# Mutating an antibody Fv against an Escherichia coli 3'-5' exonuclease

The target is a 3'-5' exonuclease from Escherichia coli: MNHLMIDTETLGTGPDAAIFAIGAVFFDPFTGKLGKQFEKLIDPEDSERNGGTVNAATAIWWAGQSVEARACLRNAEGTELAAVTEFLAFISRNMHDESPGKALTVWCKGASFDFPILKSAITRTVGEKSIPWCYWDERCARPLIDMA

The starting Fv, with VH and VL each numbered sequentially: VH: EVQLQESGPSLVKPSQTLSLTCSVTGDSDTNDYDSWIRKFPGNKLEYMGYIDDEGYTAYHPSLKSRISITRDTSKNQYYLQLNSVTTEDTATYYCARDEDEYWGQGTSVTVSS VL: DIVLTQSPATLSVTPGDSVSLSCRASQSVNNMLHWYQQKSHESPRLLIKYAFMSESGIPSRFSGSGSGTDFTLSINSVETEDFGMYFCQQTFRKPGTFGGGTKLEIK

Structure prediction before any mutation:
């Protein structure tokens, strides 16, 4: 499978927001079948130290959420560098083509939100050249969900 | 604990097919890539290839025309076939799993007349 | 193909010395560079994955650094059990490839 749904959890809404979780799942867009999954938590203070931004309104919003909803934020540990490294390795390991920057199609529900944030995290840790997809490989799942 | 063990012939004649088996016991908590690596005389390592849990393979380009890696999940075994061997295929062959975190003990294979 | 060049080919040291082993890639491999130790008559042992992440049970005297094309394995205060071969491996392009190795030997 070369289609990947991605999601991030953040302490901001800007394109360089600090992140505390990365999630991803390979899937077949024709059948909807799910493949390999990835999840990694990140200490948001480490993400901020790397240049991720914290938005006060977002932090207040999280403070108002239930204990269950905030569990990943409370349990978040580890460095952004390690999480990004493992995420990129997960992509490379699970693609069927030998060229990680090709034939990968990435999806998210909020393309104007998740893609910039994730690319900023990759750029500030391992470097922009490490992003394994091009902007024309990016897809937003929202229009397909709305059309159903 | 994951344990891997190679088995197969220790001597193969030139032009024959080398066939090795990796038997795996125990569980891994991570996604499994089942790979074969060999070490030549002179301490050089070559990653021969792998098969993933979906059945997709990737092979070293120099071996692609004569290598096959296959799997039998019901036996928790995977296999190497290397066709048309020459004396330059003499090596210690290792199987490995989980991005090469777990290695077998290695099996020495000599290709000789 | 990505070629990994390890240097030096042989490094002779006295126990207690601190050493650095180099691995250079012909093109960027991001952080997908791993270090293995192989002692005589043993299977390779993964020491460091993804340039800097130590495997469980690896002594703290081993550390890795670098990214892109230039990588270093450092051993602070070499011990007698550290002598053997050291290999780097890239997994950025499939299937991965190994460097030619560095032999760490007693002076």
């Amino acid at each position: 499978m070369n289609h990947l749904m991605i999601d991030t959890e953040t302490l901001g809404t800007g394109p360089d927001a600090a992140i505390f979780a990365i999630g991803a799942v390979f899937f077949d867009p024709f059948t909807g079948k799910l493949g390999k999954q990835f999840e990694k938590l990140i200490d948001p203070e480490d993400s901020e130290r790397n240049g991720g931004t914290v938005n006060a309104a977002t932090a207040i919003w999280w403070a108002g959420q239930s204990v269950e909803a905030r569990a990943c934020l409370r349990n978040a540990e580890g460095t952004e560098l390690a999480a990004v490294t493992e995420f990129l390795a997960f992509i490379s390991r699970n693609m069927h083509d030998e060229s990680p920057g090709k034939a990968l199609t990435v999806w998210c529900k909020g393309a104007s939100f998740d893609f910039p944030i994730l690319k900023s995290a990759i750029t500030r840790t391992v470097g922009e050249k490490s992003i394994p997809w091009c902007y024309w490989d990016e897809r937003c799942a929202r229009p397909l969900i709305d059309m159903a | 604990e994951v344990q891997l063990q190679e088995s197969g012939p220790s001597l193969v004649k030139p032009s024959q097919t080398l066939s090795l088996t990796c038997s795996v016991t125990g569980d891994s908590d991570t996604n499994d890539y089942d790979s074969w690596i060999r070490k030549f005389p002179g301490n050089k390592l070559e990653y021969m290839g792998y098969i993933d849990d979906e059945g997709y393979t990737a092979y070293h380009p120099s071996l692609k025309s004569r290598i096959s890696i296959t799997r039998d999940t019901s036996k928790n075994q995977y296999y190497l076939q290397l066709n048309s061997v020459t004396t330059e295929d003499t090596a210690t062959y290792y199987c490995a799993r989980d991005e090469d975190e777990y290695w077998g003990q290695g099996t020495s294979v000599t290709v000789s007349s | 193909d990505i070629v990994l060049t390890q240097s030096p080919a042989t490094l002779s040291v006295t126990p207690g010395d601190s050493v650095s082993l180099s691995c250079r890639a012909s093109q960027s491999v991001n952080n997908m560079l791993h270090w293995y130790q192989q002692k005589s008559h043993e299977s390779p042992r993964l020491l460091i994955k993804y340039a800097f992440m130590s495997e469980s049970g690896i002594p703290s005297r081993f550390s890795g650094s670098g990214s892109g094309t230039d990588f270093t394995l450092s051993i602070n205060s070499v011990e007698t059990e550290d002598f053997g071969m050291y290999f780097c491996q890239q997994t950025f392009r499939k299937p991965g490839t190994f460097g030619g190795g560095t032999k760490l030997e007693i002076k």

All structures here are computed models, and every binding outcome is a prediction drawn from them rather than a measurement.

## VH Y33H and E99Q

What happens if VH takes Y33H and E99Q? Predicted affinity increases, and this mutant becomes the reference. Like the tyrosine, VH His33 in CDR-H1 rests against target Arg93 and hydrogen-bonds to its backbone. VH Gln99 in CDR-H3 still touches Arg93 but gives up the glutamate's salt bridge, while VL Lys94 loses its bond to the Arg93 backbone. These contacts do not explain the gain.

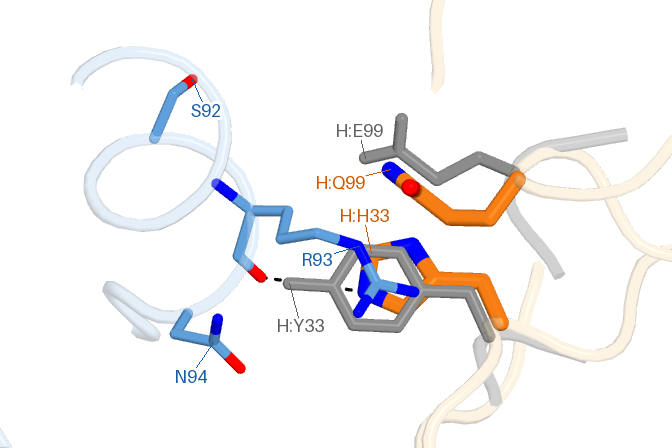
VH Y33H and E99Q near target Ser92, Arg93 and Asn94, with old side chains gray, new ones orange and target residues blue. Dashes in these pictures mark polar contacts in a single prediction; some don't hold up in repeat predictions, and the text doesn't count them.

## VH T30Y, N31T and D32L with VL F92G

How does the reference respond to VH T30Y, N31T and D32L with VL F92G? The mutant ranks worse. In CDR-H1, Thr31 lacks the backbone hydrogen bond that Asn31 makes to target Arg93, and uncharged Leu32 cannot replace the aspartate's salt bridge to it. VH Tyr30 only brushes the target, and VL Gly92 loses a marginal contact. The weakened hold on Arg93 is a plausible cause.

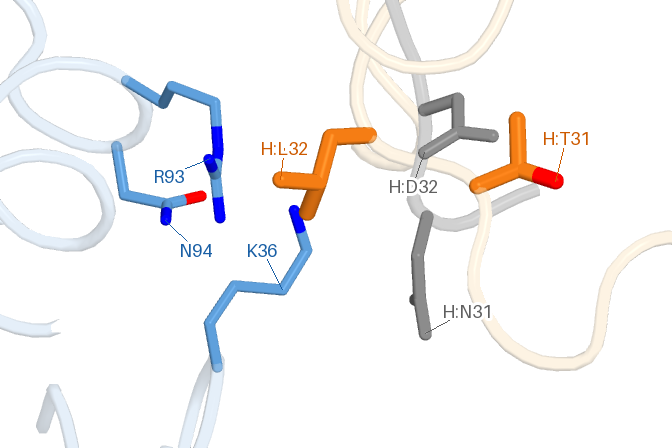
VH N31T and D32L beside target Lys36, Arg93 and Asn94.

## VL M32Y and F52M

What do VL M32Y and F52M do together? Predicted affinity decreases sharply. In CDR-L1, Tyr32 gains a hydrogen bond to the backbone of target Leu88 but loses the methionine's contact with Ala89. In CDR-L2, Phe52 covers target Leu81, Ala82 and Thr85, whereas Met52 reaches only Leu81. The new bond apparently cannot repay the lost nonpolar packing along this helix.

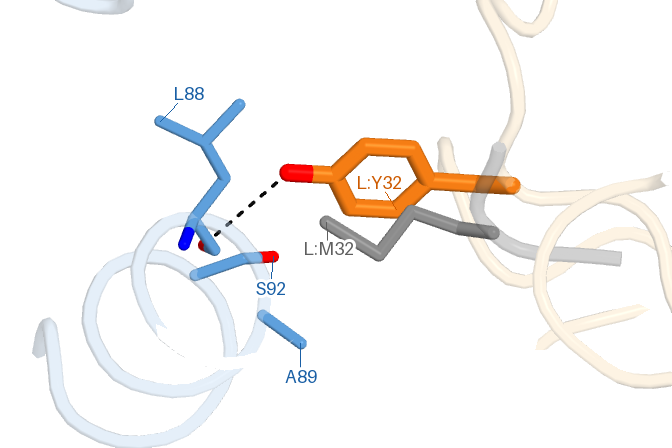
VL M32Y beside target Leu88, Ala89 and Ser92.

## VH Q99S with VL F52L

Where does VH Q99S with VL F52L leave the design? The modelled interface deteriorates. VH Ser99 trades packing against target Arg93 for a hydrogen bond to it, while VL Leu52 makes no lasting contact with the target. Leucine is hydrophobic too, but may lack the ring's reach across the helix.

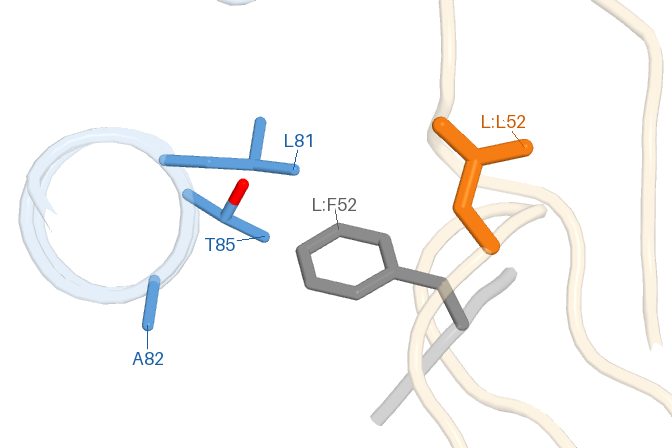
VL F52L near target Leu81, Ala82 and Thr85.

## VL F92Y and K94I

What follows from F92Y and K94I in CDR-L3 of VL? The pair is predicted to be deleterious. Tyr92 grazes target Ser92, as the phenylalanine does. Lys94 hydrogen-bonds to the backbone of target Ser92 and Met95 and also engages Glu98, all of which Ile94 loses. Isoleucine has no amino group to offer those carbonyls, making it the likelier culprit.

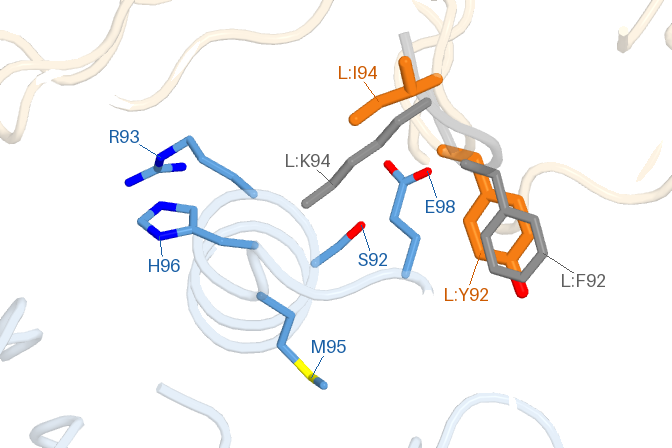
VL K94I and F92Y with target Ser92, Arg93, Met95, His96 and Glu98.

## VL Y50H and F52V

How does CDR-L2 fare with VL Y50H and F52V? This mutant ranks worse. His50 preserves the tyrosine's contacts with target Thr85 and Ala89, but short Val52 merely skims Leu81. Suspicion again falls on the missing phenylalanine ring.

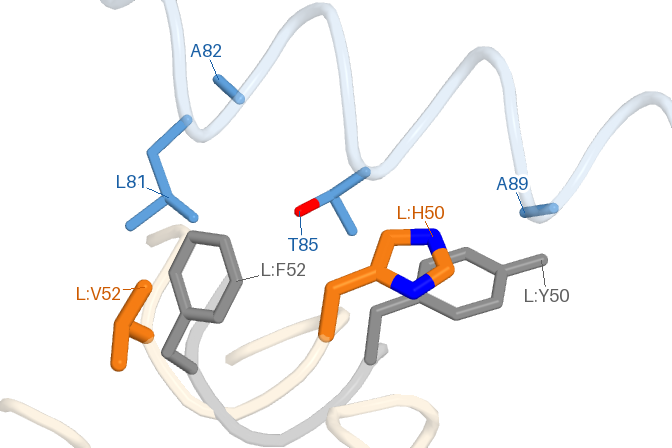
VL Y50H and F52V facing target Leu81, Ala82, Thr85 and Ala89.

## VH D52S with VL M32L, T91V and G96H

What is the effect of VH D52S with VL M32L, T91V and G96H? The combination is expected to enhance affinity and becomes the reference. In CDR-H2, Ser52 gives up the aspartate's hydrogen bond to target His96, and Glu54 loses its own. VH Tyr50 now bonds to that histidine and lies against it, while VH Glu54 meets target Lys36.

VL Leu32 keeps contact with target Ala89 but not Ser92, VL Val91 remains marginal, and VL His96 has no persistent target partner. The rearrangement around target His96 may help, but no single mutation can be credited.

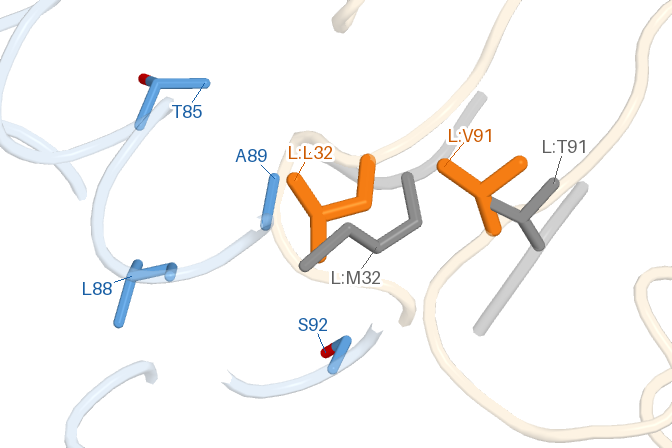
VL M32L and T91V near target Thr85, Leu88, Ala89 and Ser92.

## VH Y50I and Q99N with VL Y50L and F52N

What about VH Y50I and Q99N with VL Y50L and F52N? The mutant ranks far worse, and the model cannot place it reliably, so its contacts are unknown. In the reference, these VH positions meet target His96 and Arg93, and the VL positions meet Leu81, Thr85 and Ala89. Removing aromatic rings from both chains plausibly costs too much packing.

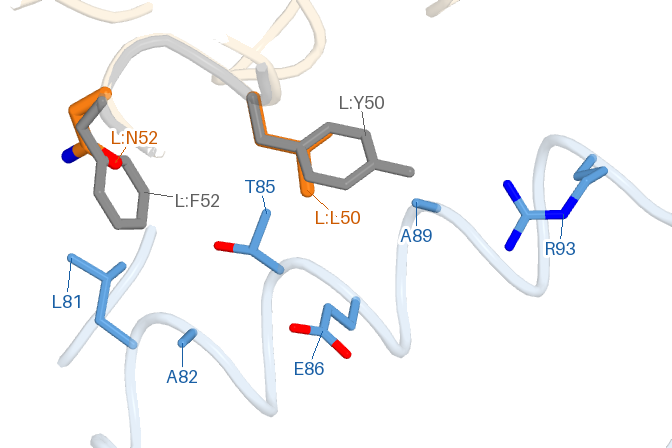
VL Y50L and F52N laid onto the earlier design's pose, with target Leu81, Ala82, Thr85, Glu86, Ala89 and Arg93.

## VL N30S and F92N

What comes of VL N30S and F92N? The modelled interface improves, so both mutations are carried into a new reference. Ser30 in CDR-L1 retains the asparagine's hydrogen bond and close contact with target Ser130. Asn92 keeps a backbone hydrogen bond to target Ser92, and neighbouring VL Val91 gains one. The loop may settle better against the helix, though the two mutations cannot be separated.

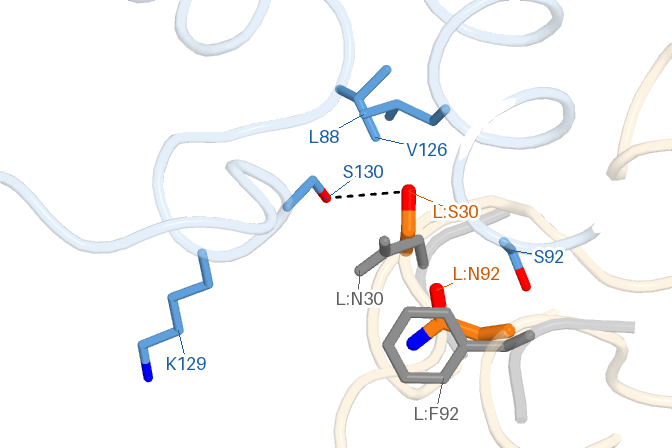
VL N30S and F92N with target Leu88, Ser92, Val126, Lys129 and Ser130.

## VH Y50Q with VL M53V

How do VH Y50Q and VL M53V compare with this reference? Predicted affinity decreases. VH Gln50 reproduces neither the tyrosine's hydrogen bond nor its packing with target His96. In CDR-L2, Val53 loses the longer methionine's contacts with target Ala82 and Thr85. Either loss could account for the decline.

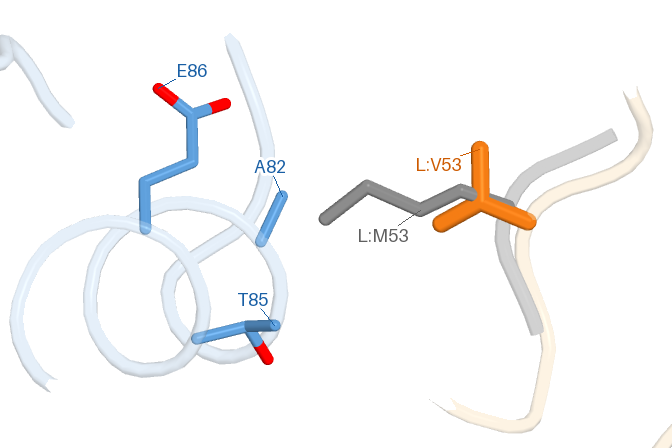
VL M53V near target Ala82, Thr85 and Glu86.

## VH D53E and A58H with VL S30D and F52L

What results from VH D53E and A58H with VL S30D and F52L? The set is predicted to be strongly deleterious. VH Glu53 keeps the salt bridge to target Lys36, and VL Asp30 keeps the bond to Ser130. However, VH His58 loses a faint contact with target His96, and unchanged VH Tyr50 lets go of that histidine too. VL Leu52 loses Thr85 and only skirts Leu81. Damage in both regions probably outweighs the preserved polar contacts.

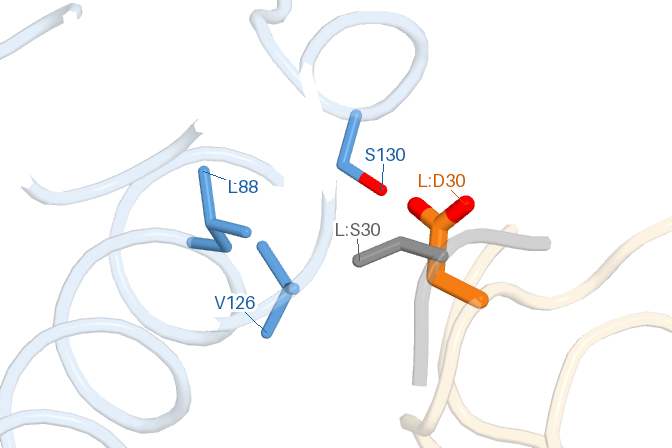
VL S30D beside target Leu88, Val126 and Ser130.

## VH D53A with VL F52V, V91T and K94N

How does the Fv take VH D53A with VL F52V, V91T and K94N? It ranks far worse, with no trustworthy modelled placement. The mutations remove the charges that pair VH Asp53 with target Lys36 and VL Lys94 with target Glu98. They also shrink VL Phe52 and alter VL Val91, whose backbone bonds to target Ser92. Their individual costs cannot be resolved.

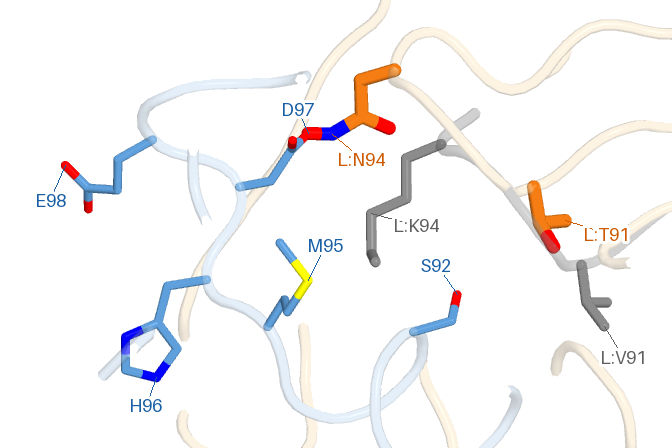
VL K94N and V91T with target Ser92, Met95, His96, Asp97 and Glu98.

## VL L32R and V91P

What changes with VL L32R and V91P? They are expected to reduce affinity greatly. Leu32 sits against nonpolar target Leu88 and Ala89, whereas charged Arg32 only grazes Leu88 and Ser92. Pro91 loses the backbone hydrogen bond to Ser92. Arginine likely suits this patch poorly, and proline, which lacks an amide hydrogen, may also distort the loop.

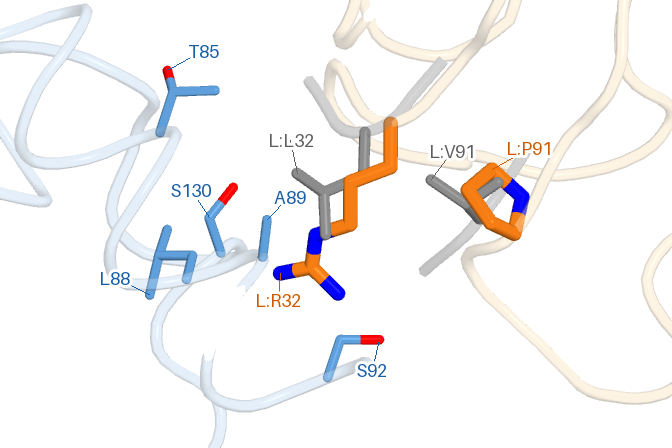
VL L32R and V91P near target Thr85, Leu88, Ala89, Ser92 and Ser130.

## VH Y50D with VL S30G

Where do VH Y50D and VL S30G lead? The modelled interface deteriorates. VH Asp50 loses hold of target His96, and VL Gly30, lacking a hydroxyl, loses the hydrogen bond to Ser130. VL Lys94 also drops its bonds to the Ser92 and Met95 backbone, suggesting that the disturbance spreads.

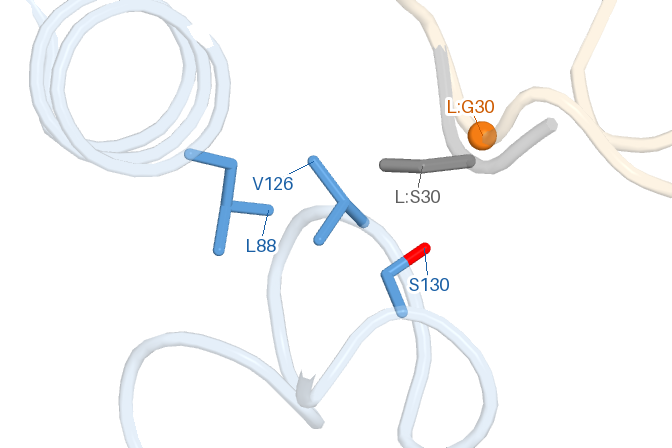
VL S30G beside target Leu88, Val126 and Ser130.

## The final design

The best design is the reference reached with VL N30S and F92N. It also carries VH Y33H, D52S and E99Q and VL M32L, T91V and G96H. It ranks far better than the start, with a confidently modelled interface.

Its sequences are: VH: EVQLQESGPSLVKPSQTLSLTCSVTGDSDTNDHDSWIRKFPGNKLEYMGYISDEGYTAYHPSLKSRISITRDTSKNQYYLQLNSVTTEDTATYYCARDQDEYWGQGTSVTVSS VL: DIVLTQSPATLSVTPGDSVSLSCRASQSVSNLLHWYQQKSHESPRLLIKYAFMSESGIPSRFSGSGSGTDFTLSINSVETEDFGMYFCQQVNRKPHTFGGGTKLEIK

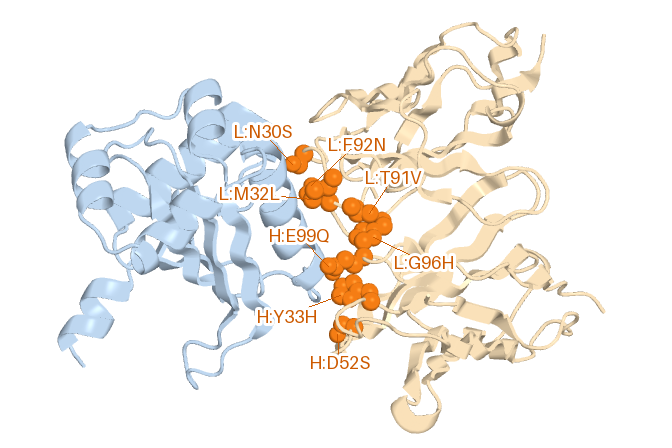
The whole final complex, with the target pale blue, the binder pale orange and side chains that differ from the start as orange spheres.

## What this target wants

Along the target helix from Leu81 to Ala89, the predictions favor hydrophobic coverage by VL Leu32, Tyr50, Phe52 and Met53. Every mutant replacing Phe52 ranks lower, though each carries other mutations too.

Around that patch, they favor a tyrosine at VH 50 for target His96, a histidine at VH 33 against Arg93 and an acid at VH 53 for Lys36. They also favor a small hydrogen-bonding residue at VL 30 for Ser130, and a lysine at VL 94 for Glu98 and the nearby backbone. The backbone of VL 91 and 92 should stay able to bond to target Ser92.

The predictions argue against tyrosine or arginine at VL 32, proline at VL 91, and giving up VH Tyr50, VL Phe52 or VL Lys94. Because all mutations come in groups, these preferences remain inferences.